The target is a DUF721 domain-containing protein from Chitinophagaceae, possibly just one domain of it.

Target sequence: MNSEMNMGEAMQAFLNKSKLKKGIQAQQLTEVWENMMGKTVARYTEKLQLVNHTLFISTHVAPLRHELMYQRETIMQRVNEILGADTVKEVVIR

Starting nanobody (VHH): QVQLVESGGGLVQPGGSLRLSCAASGFTFSDHYMSWVRQAPGEGFEWVSSIYVNGGKYDGDSAKGRFTTSRDDAKNTLYLQMSNLQPEDTGVYYCATWVIDSSGGLKPSWGQGTQVTVSS

The predicted pose of the binder on its target:
């Protein structure tokens, strides 16, 4: 009848309804980014922010922005592998 | 001090293969995203491929289907296996990464490059 899957669904629904999900998702973004790019690049990434399916990646290092522009599609795919399909639909490098 | 040393370039005929190597030192290689870039004579730099810390890869348009990037973290070495080479692949190939300089700023670092020449 009701099972651990139903408990898991209830926990996920709670996280989705609360501002707590924004904090957990931000932590997951930071971990994914560091695991992709390494600690050095991650340290010089000023902001990672997911807003309405758009992932914003901000850095003050212009040559790094130019390099990341080529990788936007790959970045989207890798983040969605961790956070779930269709979580990110666009990547913007600032 | 950070050092990147590319090797394995040479003269090959169209359709040929080469394996490039990049020996890295002066930083924790396993913590660094690594890239291959190239420059043809008289042209700007073209980004060839990258390999992420956790093994994912990005291949530029010129590399898709023909080149395979890999890394051996135990040997601090980045590789580029190139196949079906064509004259337009001629150029100097560099491995590159991002490092923190003495002022605390993030900047790219690359080696001297290795020449690849594809000619009949």
């Amino acid at each position: 009848m009701n099972s651990e899957m139903n408990m898991g669904e209830a926990m996920q629904a709670f996280l989705n309804k609360s501002k707590l999900k924004k904090g957990i998702q931000a932590q997951q973004l930071t971990e994914v980014w560091e695991n992709m790019m390494g600690k050095t690049v991650a340290r010089y990434t000023e902001k990672l922010q997911l807003v309405n399916h758009t992932l914003f990646i901000s850095t003050h290092v212009a040559p790094l922005r130019h390099e990341l522009m080529y990788q936007r599609e790959t970045i989207m795919q890798r983040v969605n592998e961790i956070l779930g399909a269709d979580t990110v639909k666009e990547v913007v490098i600032r | 001090q950070v050092q990147l040393v590319e090797s394995g370039g040479g003269l090959v005929q169209p359709g040929g293969s080469l394996r490039l190597s990049c020996a890295a030192s002066g930083f924790t290689f396993s913590d660094h995203y690594m890239s291959w870039v190239r420059q043809a004579p008289g042209e700007g730099f073209e980004w060839v491929s990258s390999i992420y810390v956790n093994g994912g890869k990005y291949d530029g348009d010129s590399a898709k289907g023909r080149f395979t990037t890999s890394r051996d973290d135990a040997k601090n070495t980045l590789y580029l296996q190139m196949s079906n080479l064509q004259p337009e692949d001629t150029g100097v190939y560099y491995c590159a990464t991002w490092v923190i300089d003495s002022s605390g700023g993030l900047k790219p670092s690359w080696g001297q490059g290795t020449q690849v020449t594809v000619s009949s």

The site is mostly helical, drawing on the target's stretches from Asn35 to Tyr44 and from Val61 to Arg78. Numbering is sequential along each chain, not by an antibody scheme. All structures and binding effects here are computed, not measured.

## Mutant 1: Tyr52Arg

Q: The starting nanobody, the current lead, has no reliable pose, so its CDR2 residue Tyr52 has no known contacts. Does Tyr52Arg qualify as a predicted improvement?

A: It doesn't; predicted binding goes down. The mutant also lacks a dependable pose, so contacts cannot say why.

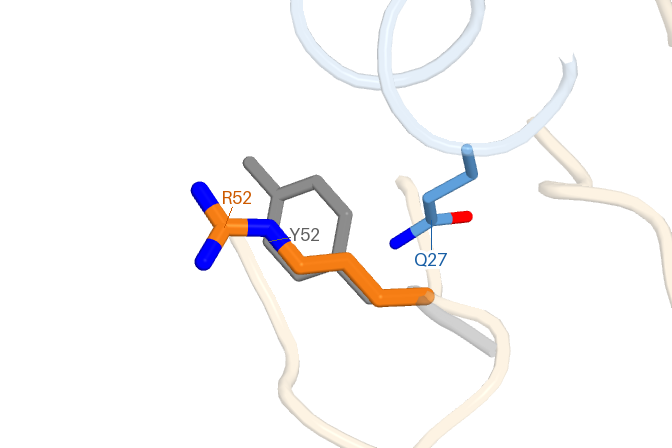
Tyr52Arg near target Gln27, with the old binder laid onto the new pose (old side chain gray, new orange, target blue). Here and below, any dashes link polar atoms that lie close in one sampled model; a bond that most other predictions lack is treated as absent in the text.

## Mutant 2: Tyr52Gly

Q: Tyr52Gly removes the same side chain altogether. Does predicted binding drop?

A: Yes, it drops. The pose remains uncertain, leaving no structural explanation.

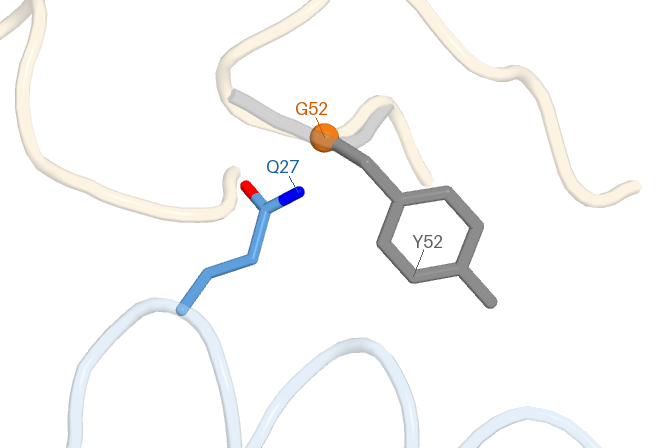
Tyr52Gly near target Gln27, with the old binder laid onto the new pose.

## Mutant 3: Tyr33Phe

Q: Tyr33Phe removes a hydroxyl in CDR1, where contacts are likewise unknown. What is the predicted consequence?

A: Reduced binding. The hydroxyl may matter, but there is no trustworthy pose to show how.

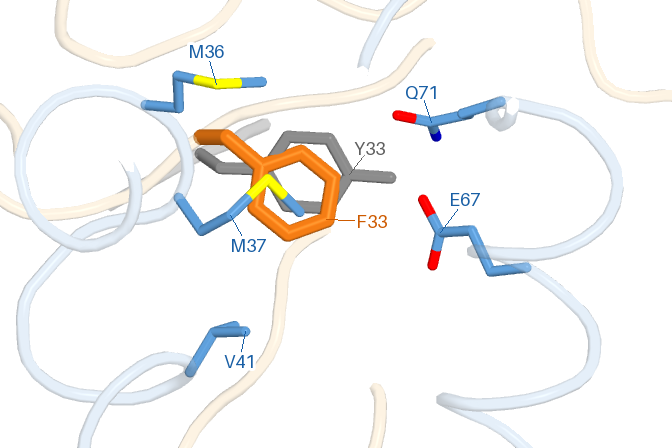
Tyr33Phe with target Met36, Met37, Val41, Glu67 and Gln71.

## Mutant 4: Tyr52Phe

Q: Tyr52Phe keeps the ring at position 52 but not its hydroxyl. Does it count as a gain?

A: It doesn't; computed binding falls, again without a settled pose. The starting design remains the current lead.

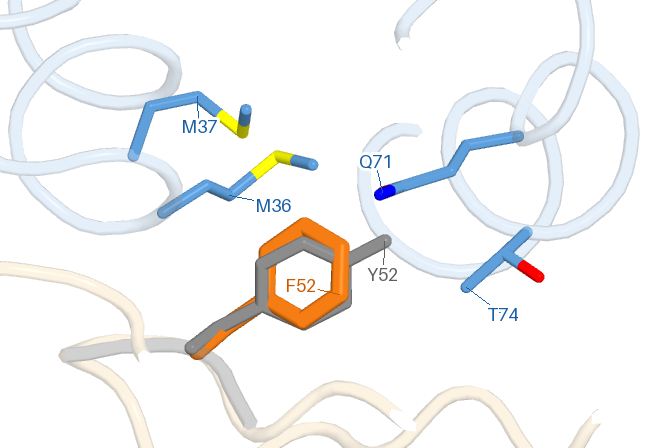
Tyr52Phe with target Met36, Met37, Gln71 and Thr74.

## Mutant 5: Tyr58Ala

Q: Tyr58Ala cuts another CDR2 tyrosine of unknown contacts down to a methyl group. Does predicted binding drop?

A: No, it climbs, and this mutant becomes the current lead. A credible pose emerges, with Ala58 against the target's Gln71 and Thr74. The tyrosine was probably too bulky to let the nanobody settle against that helix.

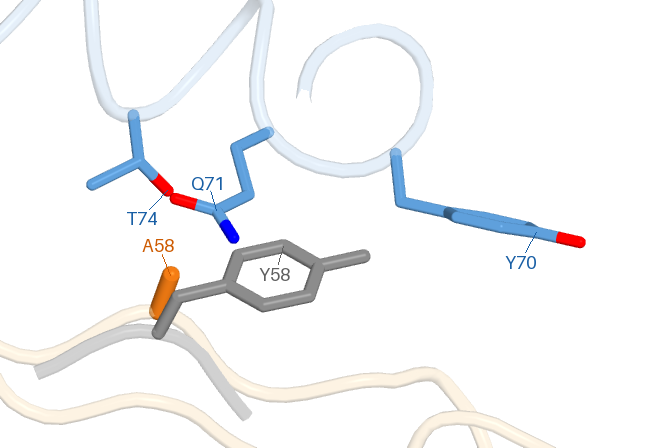
Tyr58Ala with target Tyr70, Gln71 and Thr74.

## Mutant 6: Tyr52Phe

Q: In the current lead, Tyr52 rests against the target's Met36, Met37, Gln71 and Thr74 and hydrogen-bonds to Gln71. What does Tyr52Phe do in this setting?

A: Predicted binding is sharply reduced, and the pose is no longer reliable. Phenylalanine offers nearly the same ring, so the hydroxyl's bond to Gln71 is likely an important anchor.

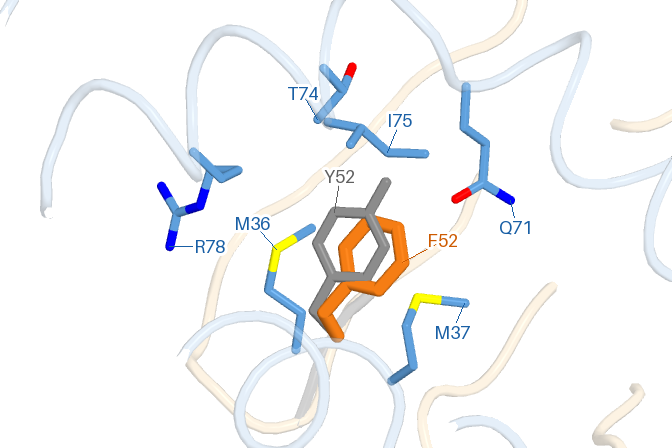
Tyr52Phe laid onto the earlier design's pose, with target Met36, Met37, Gln71, Thr74, Ile75 and Arg78.

## Mutant 7: Ile100Val

Q: Ile100 in CDR3 contacts the target's Thr40, Arg43 and Tyr44. Does Ile100Val earn a place?

A: It does; predicted binding goes up, making this the current lead. Val100 keeps only the Tyr44 contact. The shorter side chain may fit more comfortably, but the contacts alone do not explain the gain.

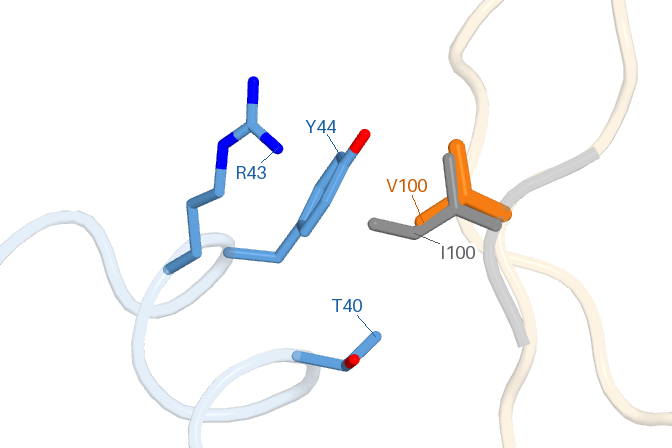
Ile100Val with target Thr40, Arg43 and Tyr44.

## Mutant 8: Trp98Tyr

Q: Trp98 in CDR3 lies against the target's Val41, Pro63, Leu64 and Glu67 and hydrogen-bonds to Glu67. Does modelled binding drop with Trp98Tyr?

A: No, it climbs steeply, and the substitution joins the current lead. Tyr98 trades Val41 for Val61, keeps the other contacts and adds a hydrogen bond to the Leu64 backbone.

The wider interface adjusts too. The binder's Asp31 now meets Gly38, Trp47 meets Glu67, and Tyr33 forms a backbone bond with Met37. Tyr33 stops packing against Glu67 and Gln71, and Ala58 leaves Thr74. The smaller ring and its hydroxyl probably suit this partly greasy, partly polar patch and let the neighbouring loops seat better.

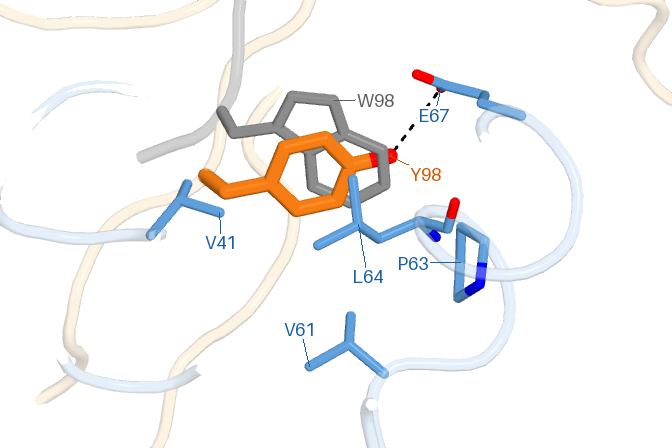
Trp98Tyr with target Val41, Val61, Pro63, Leu64 and Glu67.

## Mutant 9: Tyr33Met

Q: Tyr33 touches the target's Met37 and Leu64, hydrogen-bonds to Glu67 and Gln71, and pairs its backbone with that of Met37. What follows from Tyr33Met?

A: Greatly reduced binding is predicted. Met33 retains only the packing against Met37. Contacts elsewhere shuffle, with the binder's Pro108 reaching Pro63 and Tyr98 leaving Val61. A flexible, nonpolar chain apparently cannot replace a ring that carries a hydroxyl to Glu67 and Gln71.

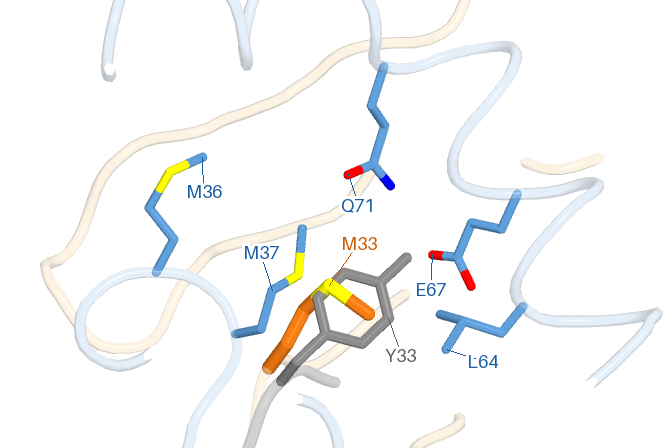
Tyr33Met with target Met36, Met37, Leu64, Glu67 and Gln71.

## Mutant 10: Tyr52Arg

Q: Tyr52 now sits against the target's Met36, Met37 and Thr74, still bonded to Gln71. Does Tyr52Arg qualify as an improvement here?

A: It doesn't; predicted binding goes far down. The pose shifts, Arg52 only grazes the target's Gln27, and the binder's Asp31 loses Gly38 and Lys39. Arginine can donate hydrogen bonds, but its long, charged chain seems a poor match for the methionines.

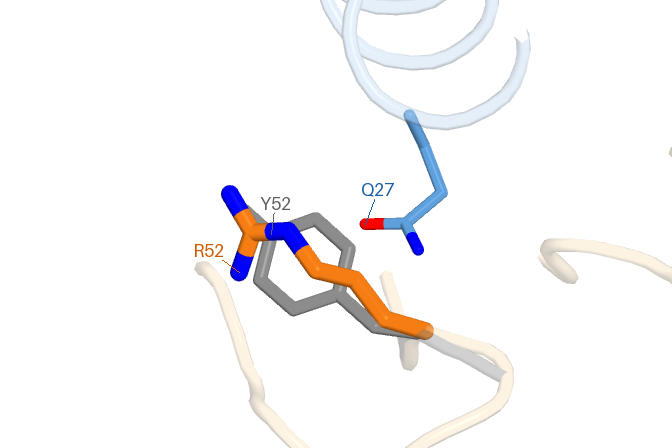
Tyr52Arg near target Gln27, with the old binder laid onto the new pose.

## Mutant 11: Tyr33Trp

Q: Tyr33Trp puts a larger ring where tyrosine meets the target's Met37, Leu64, Glu67 and Gln71. Does predicted binding drop?

A: Yes, heavily, and no dependable pose remains. Tryptophan is probably too large and cannot place a polar group where the hydroxyl was. With the earlier Tyr33Phe, this suggests that being aromatic is not enough.

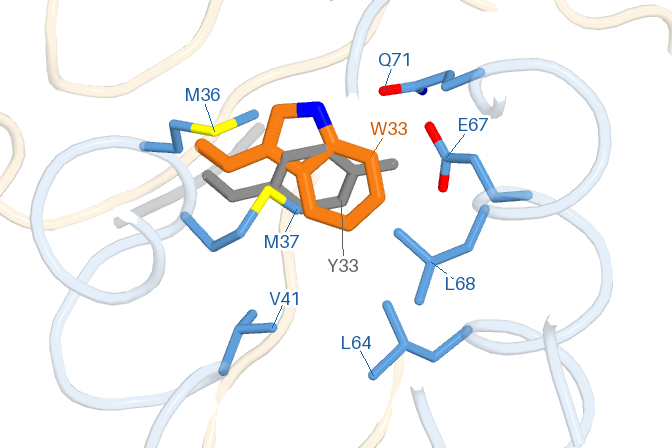
Tyr33Trp with target Met36, Met37, Val41, Leu64, Glu67, Leu68 and Gln71.

## Mutant 12: Tyr33Leu

Q: Tyr33Leu offers those same target residues a compact hydrophobic side chain. What is the expected effect?

A: Much weaker binding. Leu33 merely brushes Met37 and Glu67, and the binder's Asp31 loses Gly38 and Lys39. New contacts, including a bond from the binder's Ser50 to Glu67, do not compensate. Leucine likely lacks both the reach and the polar tip.

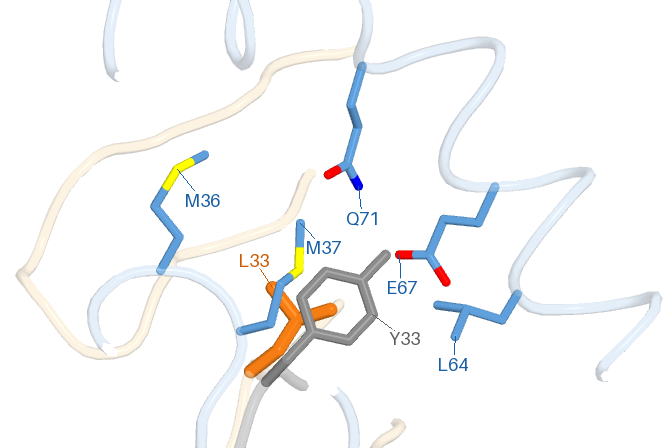
Tyr33Leu with target Met36, Met37, Leu64, Glu67 and Gln71.

## Mutant 13: Gly104Phe

Q: Gly104 in CDR3 hydrogen-bonds through its backbone to the target's Tyr44. Does Gly104Phe make the cut?

A: It doesn't; predicted binding is essentially flat, so the current lead stays. Phe104 finds no lasting contact with the target. The ring seems to add nothing, and the lost bond seems to cost little.

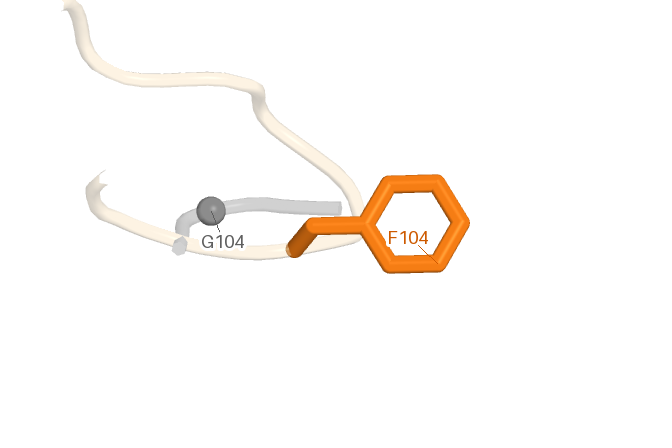
Gly104Phe, with the old binder laid onto the new pose and no target residue near enough to draw.

## Mutant 14: Tyr33Lys

Q: Tyr33Lys brings a positive charge to the position that bonds the target's Glu67 and Gln71 and touches Met37 and Leu64. Does computed binding drop?

A: Yes, by a wide margin. Lys33 forms a salt bridge with Glu67 and touches Met37, but loses Leu64, Gln71 and the backbone bond. The binder's Trp47 also leaves Glu67. Charge pairing apparently cannot replace tyrosine's combination of shape and hydrogen bonding.

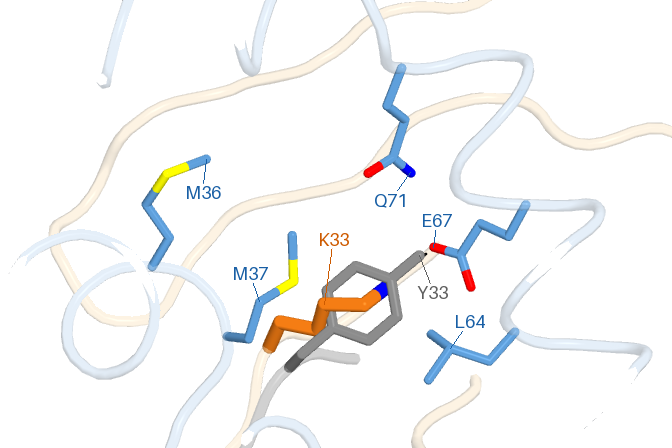
Tyr33Lys with target Met36, Met37, Leu64, Glu67 and Gln71.

## Mutant 15: Asp31Gln

Q: Asp31 in CDR1 contacts the target's Gly38 and Lys39 and hydrogen-bonds to the Lys39 backbone. What does Asp31Gln do to predicted binding?

A: It is about unaltered, and the substitution is not kept. Gln31 only skims Met37, Gly38 and Lys39, and the binder's Tyr33 loses its backbone bond to Met37. These contacts appear to contribute little.

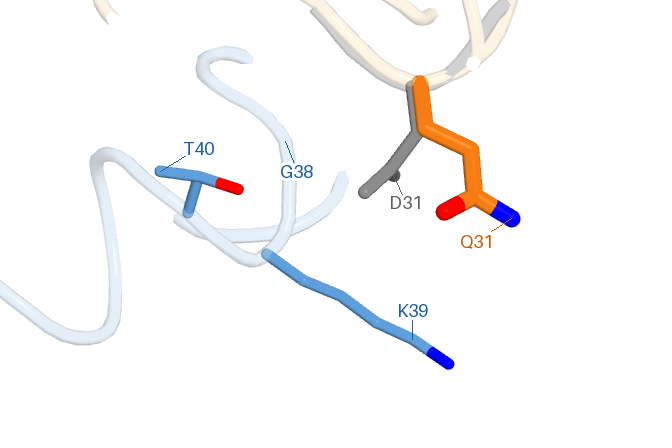
Asp31Gln with target Gly38, Lys39 and Thr40.

## Mutant 16: Val53Ser

Q: Val53 in CDR2 nestles against the target's Met36 and Met37 and pairs its backbone with that of Met36. Does Val53Ser qualify as a gain?

A: It doesn't; predicted binding goes down. Ser53 keeps the backbone pairing and adds hydrogen bonds to the backbones of Asn35, Met36 and Gly38. However, the methionine packing goes, as does the bond between the binder's Tyr33 and Met37. Hydrophobic contact is probably worth more here than polar bonds that must compete with water.

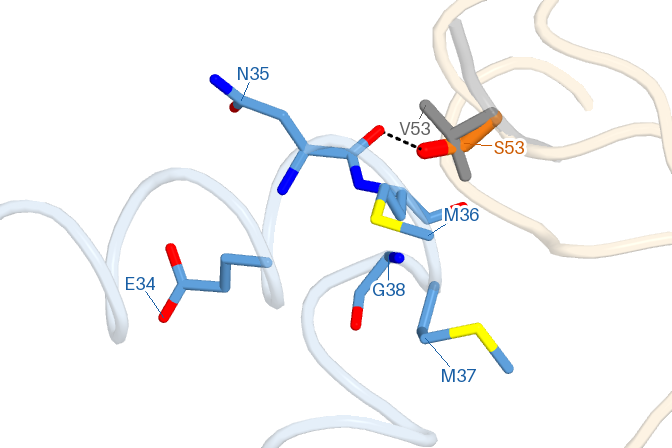
Val53Ser with target Glu34, Asn35, Met36, Met37 and Gly38.

## What the target wants

The best design is Tyr58Ala/Trp98Tyr/Ile100Val, with a confidently modelled interface and far better predicted binding than the start.

Final sequence: QVQLVESGGGLVQPGGSLRLSCAASGFTFSDHYMSWVRQAPGEGFEWVSSIYVNGGKADGDSAKGRFTTSRDDAKNTLYLQMSNLQPEDTGVYYCATYVVDSSGGLKPSWGQGTQVTVSS

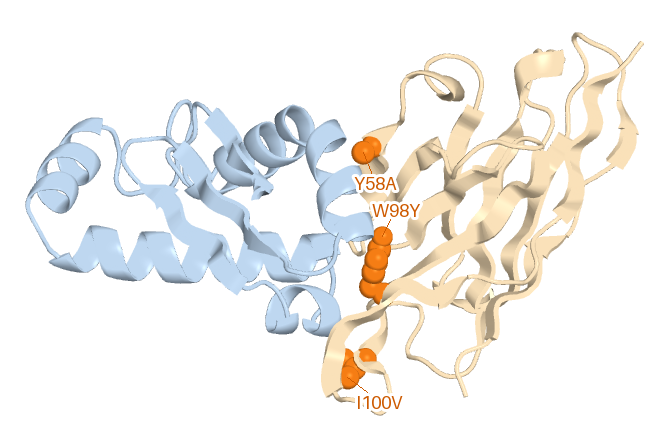
The final complex, with the target pale blue, the binder pale orange and side chains that differ from the start as orange spheres.

The predictions favor tyrosines at binder positions 33, 52 and 98, each combining packing with hydrogen bonding. Tyr33 reaches the target's Glu67 and Gln71, Tyr52 covers Met36 and Met37 while bonding to Gln71, and Tyr98 lies along Val61, Pro63 and Leu64 while bonding to Glu67 and the Leu64 backbone.

Around them, small hydrophobic side chains are favored: alanine at 58 beside Gln71, valine at 53 on the methionines, and valine at 100 on Tyr44. The binder's Ser35, Trp47, Asn54 and Leu106 also make contact but are untested. Positions 31 and 104 each tolerate the one substitution tried, without benefit.

The predictions argue against replacing Tyr33 or Tyr52, even with another ring or a complementary charge, against returning to the bulkier residues at 58, 98 and 100, and against trading hydrophobic contact at 53 for extra hydrogen bonds.